# Minibinder variants against a DUF6455 domain-containing protein

The target was a DUF6455 domain-containing protein from Rhodobacterales.

Target sequence: MQDPEKLRKHAVLLDRMAEAVGVDMQQEILNGGRLTVGELGDAVLRCCECSDPGFCGSWLDAQKTGAMQTPSFCRNSEMMARLRVE

Starting binder: NRYRRRAALAEELGEAAGSSGSEFVAILLILAEILLKKIDRVEERIEEKKKDEPPKKDEKKLEQLEKLFDKLEQIVIQILNN

Folding the sequences together gives this model.
């Protein structure tokens, strides 16, 4: 089982990443049908596999306006790209 | 009080999930904590803006966050009852 503090850190990073790229994960789960709660949990676990969470945080701190895509190292880049379409 | 009730319930479910050891339930409870913080920030914006006619966008966002919190709560309850 992953460390709860690591899980929390990466859940926050995932939430920030979605906001940075203009993905409203809450809307997608509730009304869009393109994201399930199970998939969100899996995304947190994928984020925990990230090799450079410190750089992720710095990248997110630099984002003042909506980004067009996640950085290349993001383990959730495919998910975010899918949810940004439309 | 609604916020306090939801925080108390999330804390109770966290204690039950910790005893079960389920990683997925731990993730759901962490996501619920994040939602509670988002709800608190939106409520603060709404309170600040009541004197200046707050935008409907904040009220709609609050409804979304509360609905998702309720959905996560129901999923955790279903897991713990099985």
């Amino acid at each position: 089982m992953q460390d709860p503090e690591k899980l929390r850190k990466h859940a926050v990073l995932l939430d920030r990443m979605a906001e940075a790229v203009g993905v409203d994960m809450q809307q997608e789960i509730l009304n869009g049908g393109r994201l399930t709660v199970g998939e969100l949990g899996d995304a947190v676990l994928r984020c925990c596999e990230c090799s450079d969470p410190g750089f992720c945080g710095s990248w997110l701190d630099a984002q003042k306006t909506g980004a067009m895509q996640t950085p290349s190292f993001c383990r959730n880049s495919e998910m975010m790209a899918r949810l940004r379409v439309e | 009080n609604r916020y306090r009730r939801r925080a108390a319930l999330a804390e109770e479910l966290g204690e039950a999930a910790g005893s079960s050891g389920s990683e997925f339930v731990a993730i759901l409870l962490i996501l619920a904590e994040i939602l509670l913080k988002k709800i608190d920030r939106v409520e603060e914006r709404i309170e600040e803006k009541k004197k200046d006619e707050p935008p409907k966008k904040d009220e709609k966002k609050l409804e979304q966050l509360e609905k998702l919190f309720d959905k996560l709560e129901q999923i955790v309850i279903q897991i713990l009852n099985n």

All structures and outcomes here are computed predictions rather than measurements, and real binding may differ.

## Edges of the helix 2 and helix 3 face

With E23L, predicted affinity fell. In helix 2 of the starting binder, Glu23 lay against target Met1 and hydrogen-bonded to the backbone of target Gln2. A leucine side chain cannot make that bond, which may be why the variant could not be placed reliably on the target.

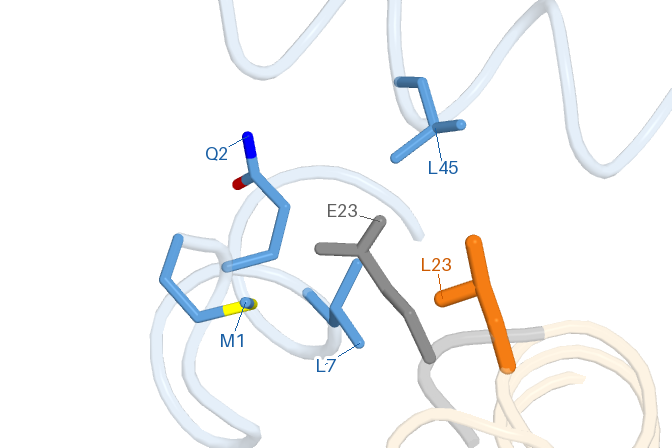
E23L near target Met1, Gln2, Leu7 and Leu45, with the old side chain gray, the new one orange and target residues blue. Throughout, dashed lines are the polar contacts of just the one model drawn; only those that persist from model to model count as bonds in the text.

Q64I was predicted to strengthen binding and became the working design. In binder helix 3, Gln64 had hydrogen-bonded to target Gln27, whereas isoleucine nestled against target Gln26, Gln27 and Leu30. Nonpolar contact here was probably worth more than an exposed hydrogen bond.

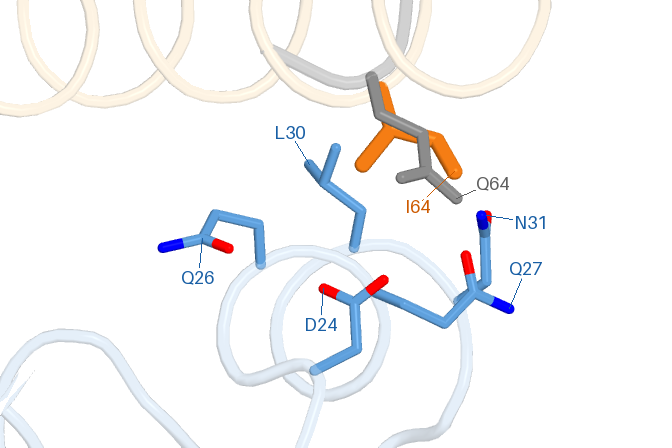
Q64I beside target Gln26, Gln27 and Leu30.

The modelled interface improved with A26V/E59L, and both edits were kept. Binder Ala26 in helix 2 had only grazed target Leu7, and the larger valine also brushed target Met1 and Pro4. Position 59 in helix 3 made no lasting contact before or after, so the cause of the gain remained uncertain.

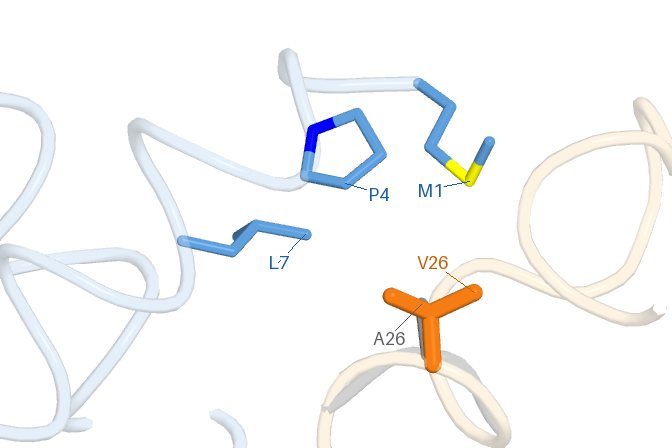
A26V near target Met1, Pro4 and Leu7.

S22R/F24T/K71R lowered predicted affinity. Binder Phe24 had covered target Gly38, a contact threonine lost, and Arg71 only skimmed target Ile29 and Leu30 where Lys71 had rested on target Val37. Loop position 22 stayed in faint contact with target Met1. Either loss of packing could have been responsible.

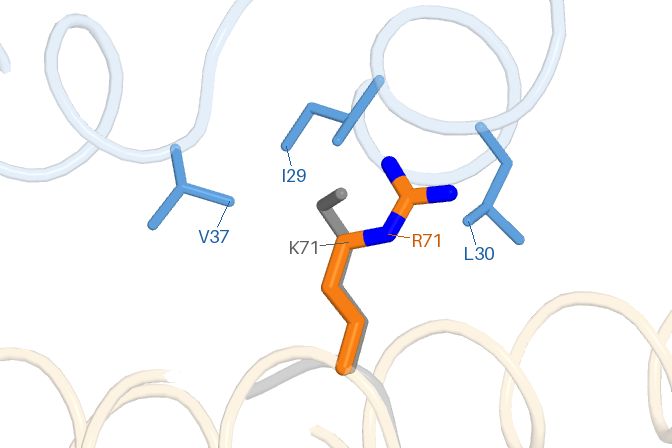
K71R with target Ile29, Leu30 and Val37.

K61S left predicted affinity about the same and was not kept. Serine gave up the salt bridge from binder Lys61, in helix 3, to target Asp24, suggesting that this charge pair contributed little.

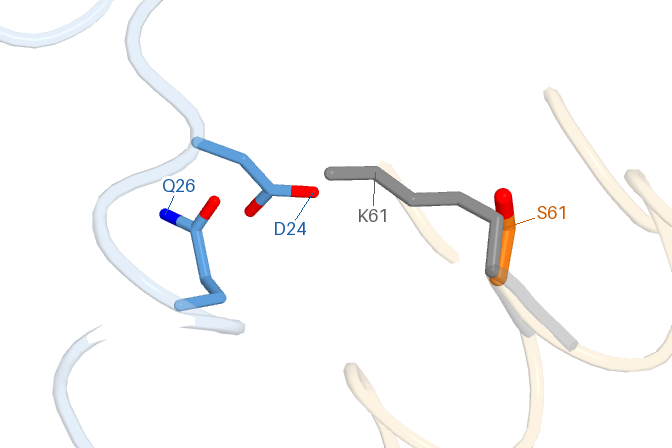
K61S near target Asp24 and Gln26.

## The nonpolar centre and its neighbours

Under L28W/I30V in helix 2, the modelled interface deteriorated sharply. Binder Leu28 had hardly reached target Val37, while tryptophan pressed on it and on target Gly41. Shortening binder Ile30 kept contact with target Arg8 but lost target Leu7. Binder Phe24 and Ile75 also left their partners, perhaps displaced by the bulky ring.

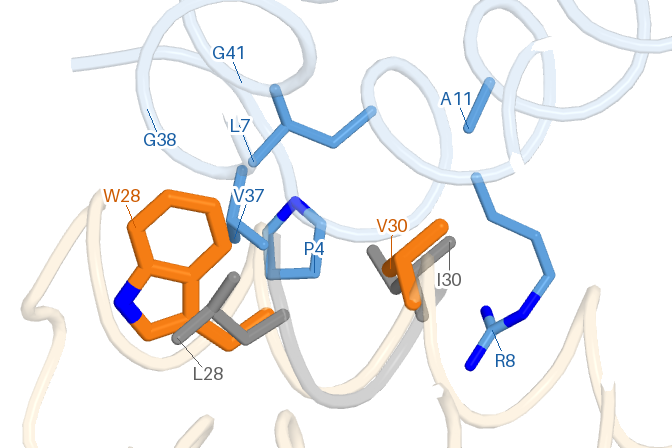
L28W and I30V among target Leu7, Arg8, Val37 and Gly41.

I27M/K67D/L68I was expected to be a much weaker binder. Binder Ile27 had sat against target Leu7, Val44 and Leu45, Lys67 against target Leu30, and Leu68 against target Gln26, Ile29 and Leu30. Reshaping the nonpolar side chains or placing an acid beside a leucine could have spoiled the fit, but no dependable pose emerged to show which.

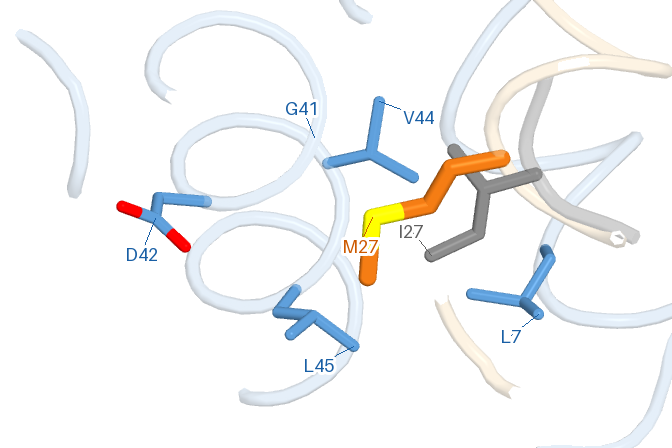
I27M with target Leu7, Val44 and Leu45.

Predicted affinity was lower for E23G/L35Q. Glycine lost binder Glu23's hold on target Met1 and the Gln2 backbone. Binder Gln35 hydrogen-bonded to target Gln26 where leucine had packed, and binder Leu68 slipped off target Leu30. The result agreed with E23L in suggesting a role for the glutamate, though L35Q may have contributed.

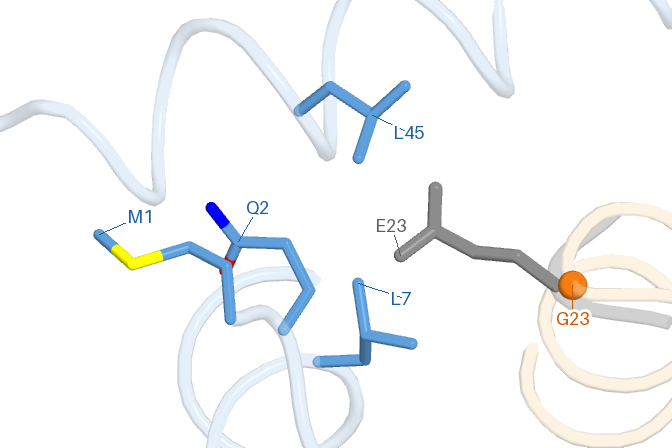
E23G near target Met1 and Gln2.

I27V/I30V/I64V was predicted to weaken binding greatly. Binder positions 27 and 30 kept their partners, and Val27 even added target Gly41, but Val64 lost target Gln27 and binder Ile34 lost target Asp15. Valine is one carbon smaller than isoleucine, so the largely unchanged contacts may have concealed a looser fit.

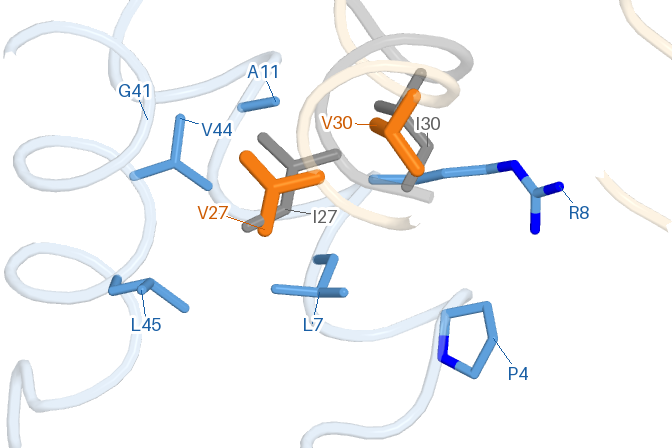
I27V and I30V among target Leu7, Arg8, Val44 and Leu45.

## Helix 3 and outlying positions

Predicted affinity rose with E53K/K57R/K60R, which became the working design. Binder positions 53, in a loop, and 57, in helix 3, had no stable target contact before or after, and Arg60 newly brushed target Gln27 and Asn31. These contacts explained little, although the added positive charge might have suited a target rich in acidic residues.

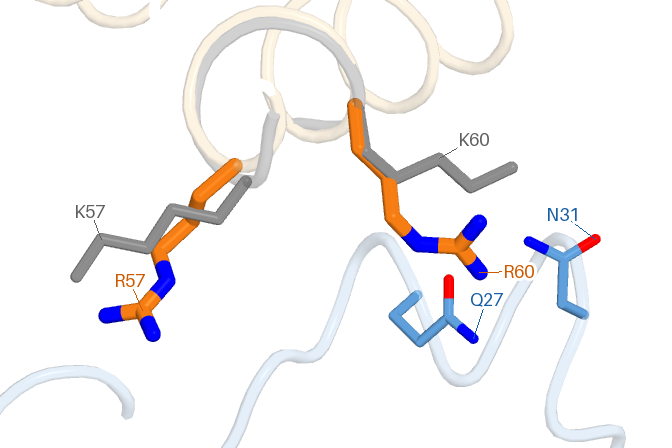
K57R and K60R with target Gln27 and Asn31.

N1S/I75M/Q78D made no clear difference to predicted affinity and was set aside. Methionine at binder position 75 leaned on target Val37 as isoleucine had, while positions 1 and 78 remained out of steady contact.

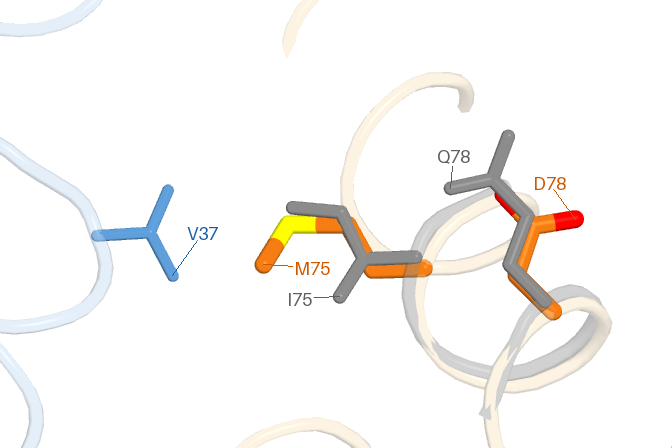
I75M and Q78D with target Val37.

The modelled interface also held level with L9K, which was not adopted. Neither leucine nor lysine at this position in binder helix 1 engaged the target. Binder Ala17 lost its contact with target Pro4, at no apparent cost.

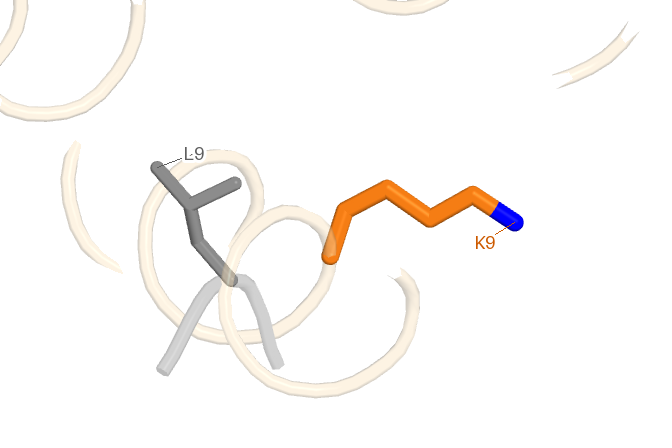
L9K, with the old binder laid onto the new pose and no target residue near enough to draw.

For L68V, predicted affinity was essentially unchanged, and the working design kept leucine. Binder Val68 retained target Gln26 but no longer reached target Ile29 or Leu30, while binder Phe24 gained contact with target Val37. That gain may have offset the smaller side chain.

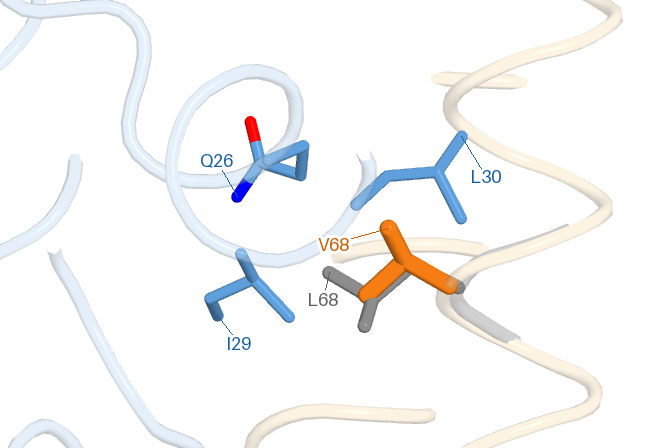
L68V beside target Gln26, Ile29 and Leu30.

## Helix 1 and the flanks of the interface

L13W/A17V/K61L sent predicted affinity steeply down. In binder helix 1, Leu13 had grazed target Arg8 and Ala17 had rested on target Pro4, and neither larger replacement kept contact. Leu61 lost the salt bridge to target Asp24, and binder Lys71 left target Val37. Earlier variants had tolerated losing the bridge or the Pro4 contact, so the added bulk may instead have disturbed how the binder's helices sat together.

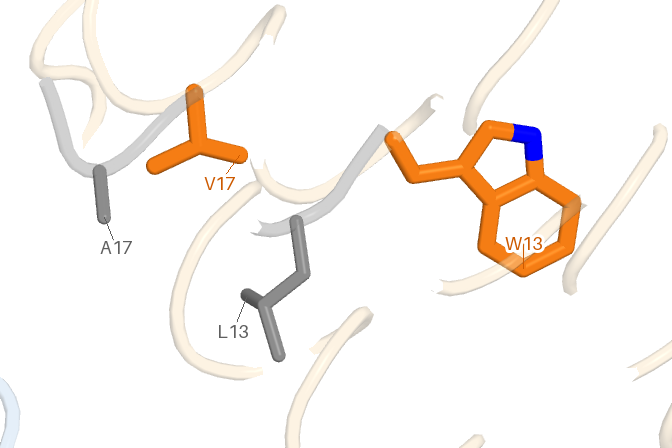
L13W and A17V, with the old binder laid onto the new pose and no target residue in range.

The modelled interface deteriorated with E44K/L72M. Binder Leu72 in helix 3 had packed against target Val37, and the more flexible methionine did not stay there. That loss was a plausible cause, although the charge reversal at binder position 44, out of contact in helix 2, could also have mattered.

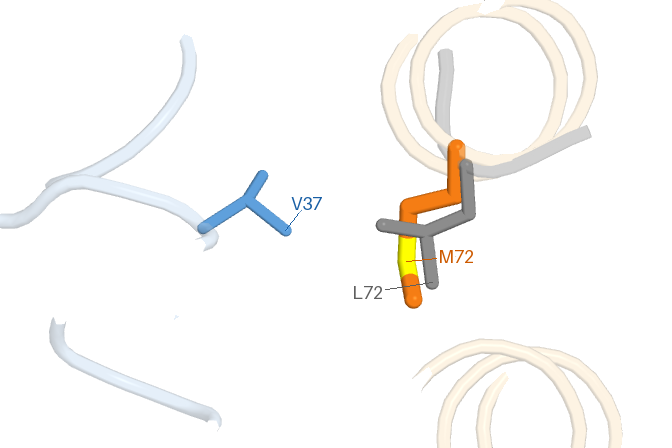
L72M near target Val37.

K38E/I64G was predicted to weaken binding severely. Binder Lys38 had formed salt bridges with target Asp15 and Glu19, which glutamate would be expected to repel. Glycine removed the side chain that had packed on target Gln26, Gln27 and Leu30, and it also tends to destabilize helices. No trustworthy pose was found, and either edit could have accounted for that.

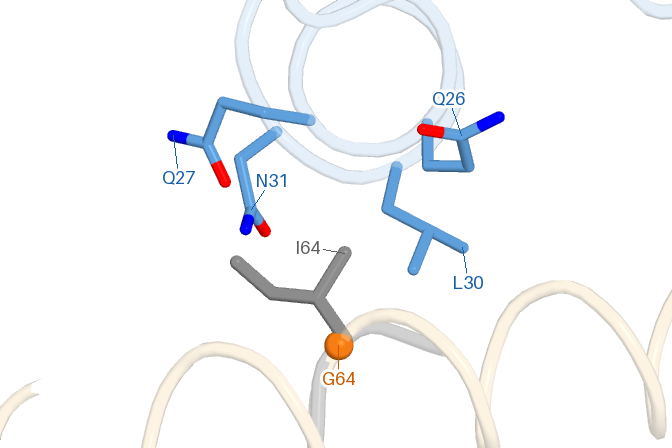
I64G laid onto the earlier design's pose, near target Gln26, Gln27 and Leu30.

E33Y alone made predicted affinity far lower. Binder Glu33 in helix 2 had formed a salt bridge with target Arg8, and the tyrosine variant had no well-defined placement. Loss of the charge pair, perhaps together with crowding by the ring, was the likely reason.

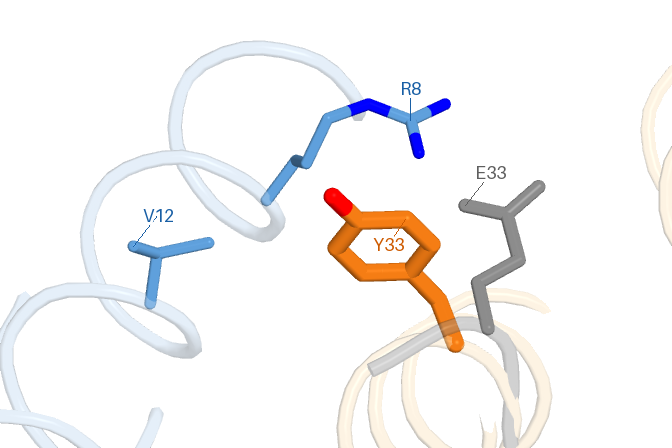
E33Y laid onto the earlier design's pose, with target Arg8 and Val12.

A10L/I75M was expected to be a stronger binder, and both edits were kept. Binder Met75 preserved isoleucine's contact with target Val37, while position 10 in helix 1 had no steady contact as alanine or leucine. The contacts did not explain the gain. I75M had appeared earlier in a neutral variant, hinting at an indirect effect of Leu10, but neither edit was tested alone.

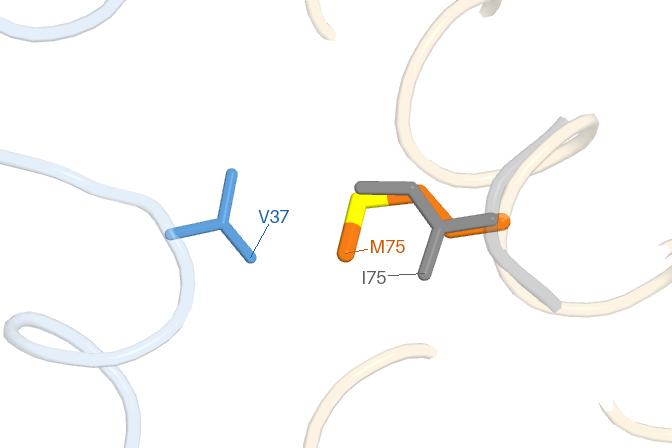
I75M against target Val37.

## The assembled interface

That variant was the best overall, carrying A10L/A26V/E53K/K57R/E59L/K60R/Q64I/I75M. Its interface was modelled with confidence, and its predicted affinity was far higher than that of the starting binder.

Final binder: NRYRRRAALLEELGEAAGSSGSEFVVILLILAEILLKKIDRVEERIEEKKKDKPPKRDLRKLEILEKLFDKLEQMVIQILNN

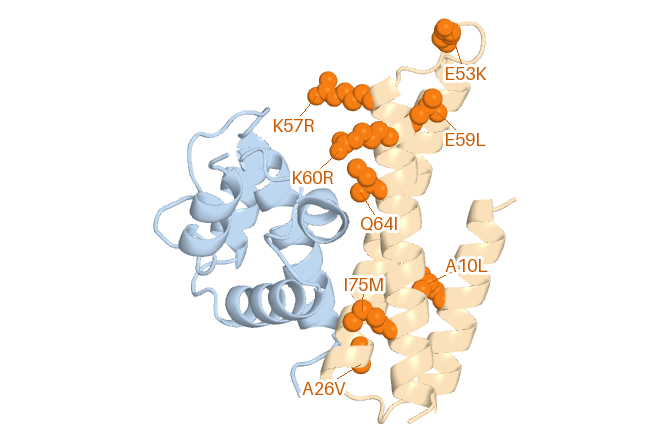
The final complex, with the target pale blue, the binder pale orange and side chains that differ from the start as orange spheres.

## What the target favors

The predictions favored a nonpolar face on binder helices 2 and 3. On helix 2, Ile27, Ile30, Leu31 and Ile34 covered target Leu7, Arg8, Ala11, Val12, Leu40 and Leu45, and Phe24 covered target Gly38. On helix 3, Ile64, Leu65 and Leu68 met the patch around target Gln26 and Leu30, while Lys71, Leu72 and Met75 gathered around target Val37. Isoleucine at binder position 64 was the only improvement traced to a single edit. Position 68 tolerated valine, and position 75 accepted isoleucine or methionine.

Around that face, the predictions favored binder Glu33 opposite target Arg8 and Glu23 at the backbone of target Gln2. Binder Lys38 suited target Asp15 and Glu19, though it was never changed alone, whereas the salt bridge from binder Lys61 appeared dispensable.

The clearest edits to avoid were tyrosine at binder position 33 and leucine at 23. Predicted affinity also fell when variants shrank the interface isoleucines, put tryptophan at 13 or 28, placed an acid at 38 or 67, or gave up the packing of Phe24 or Leu72, but each of those changes came with other edits.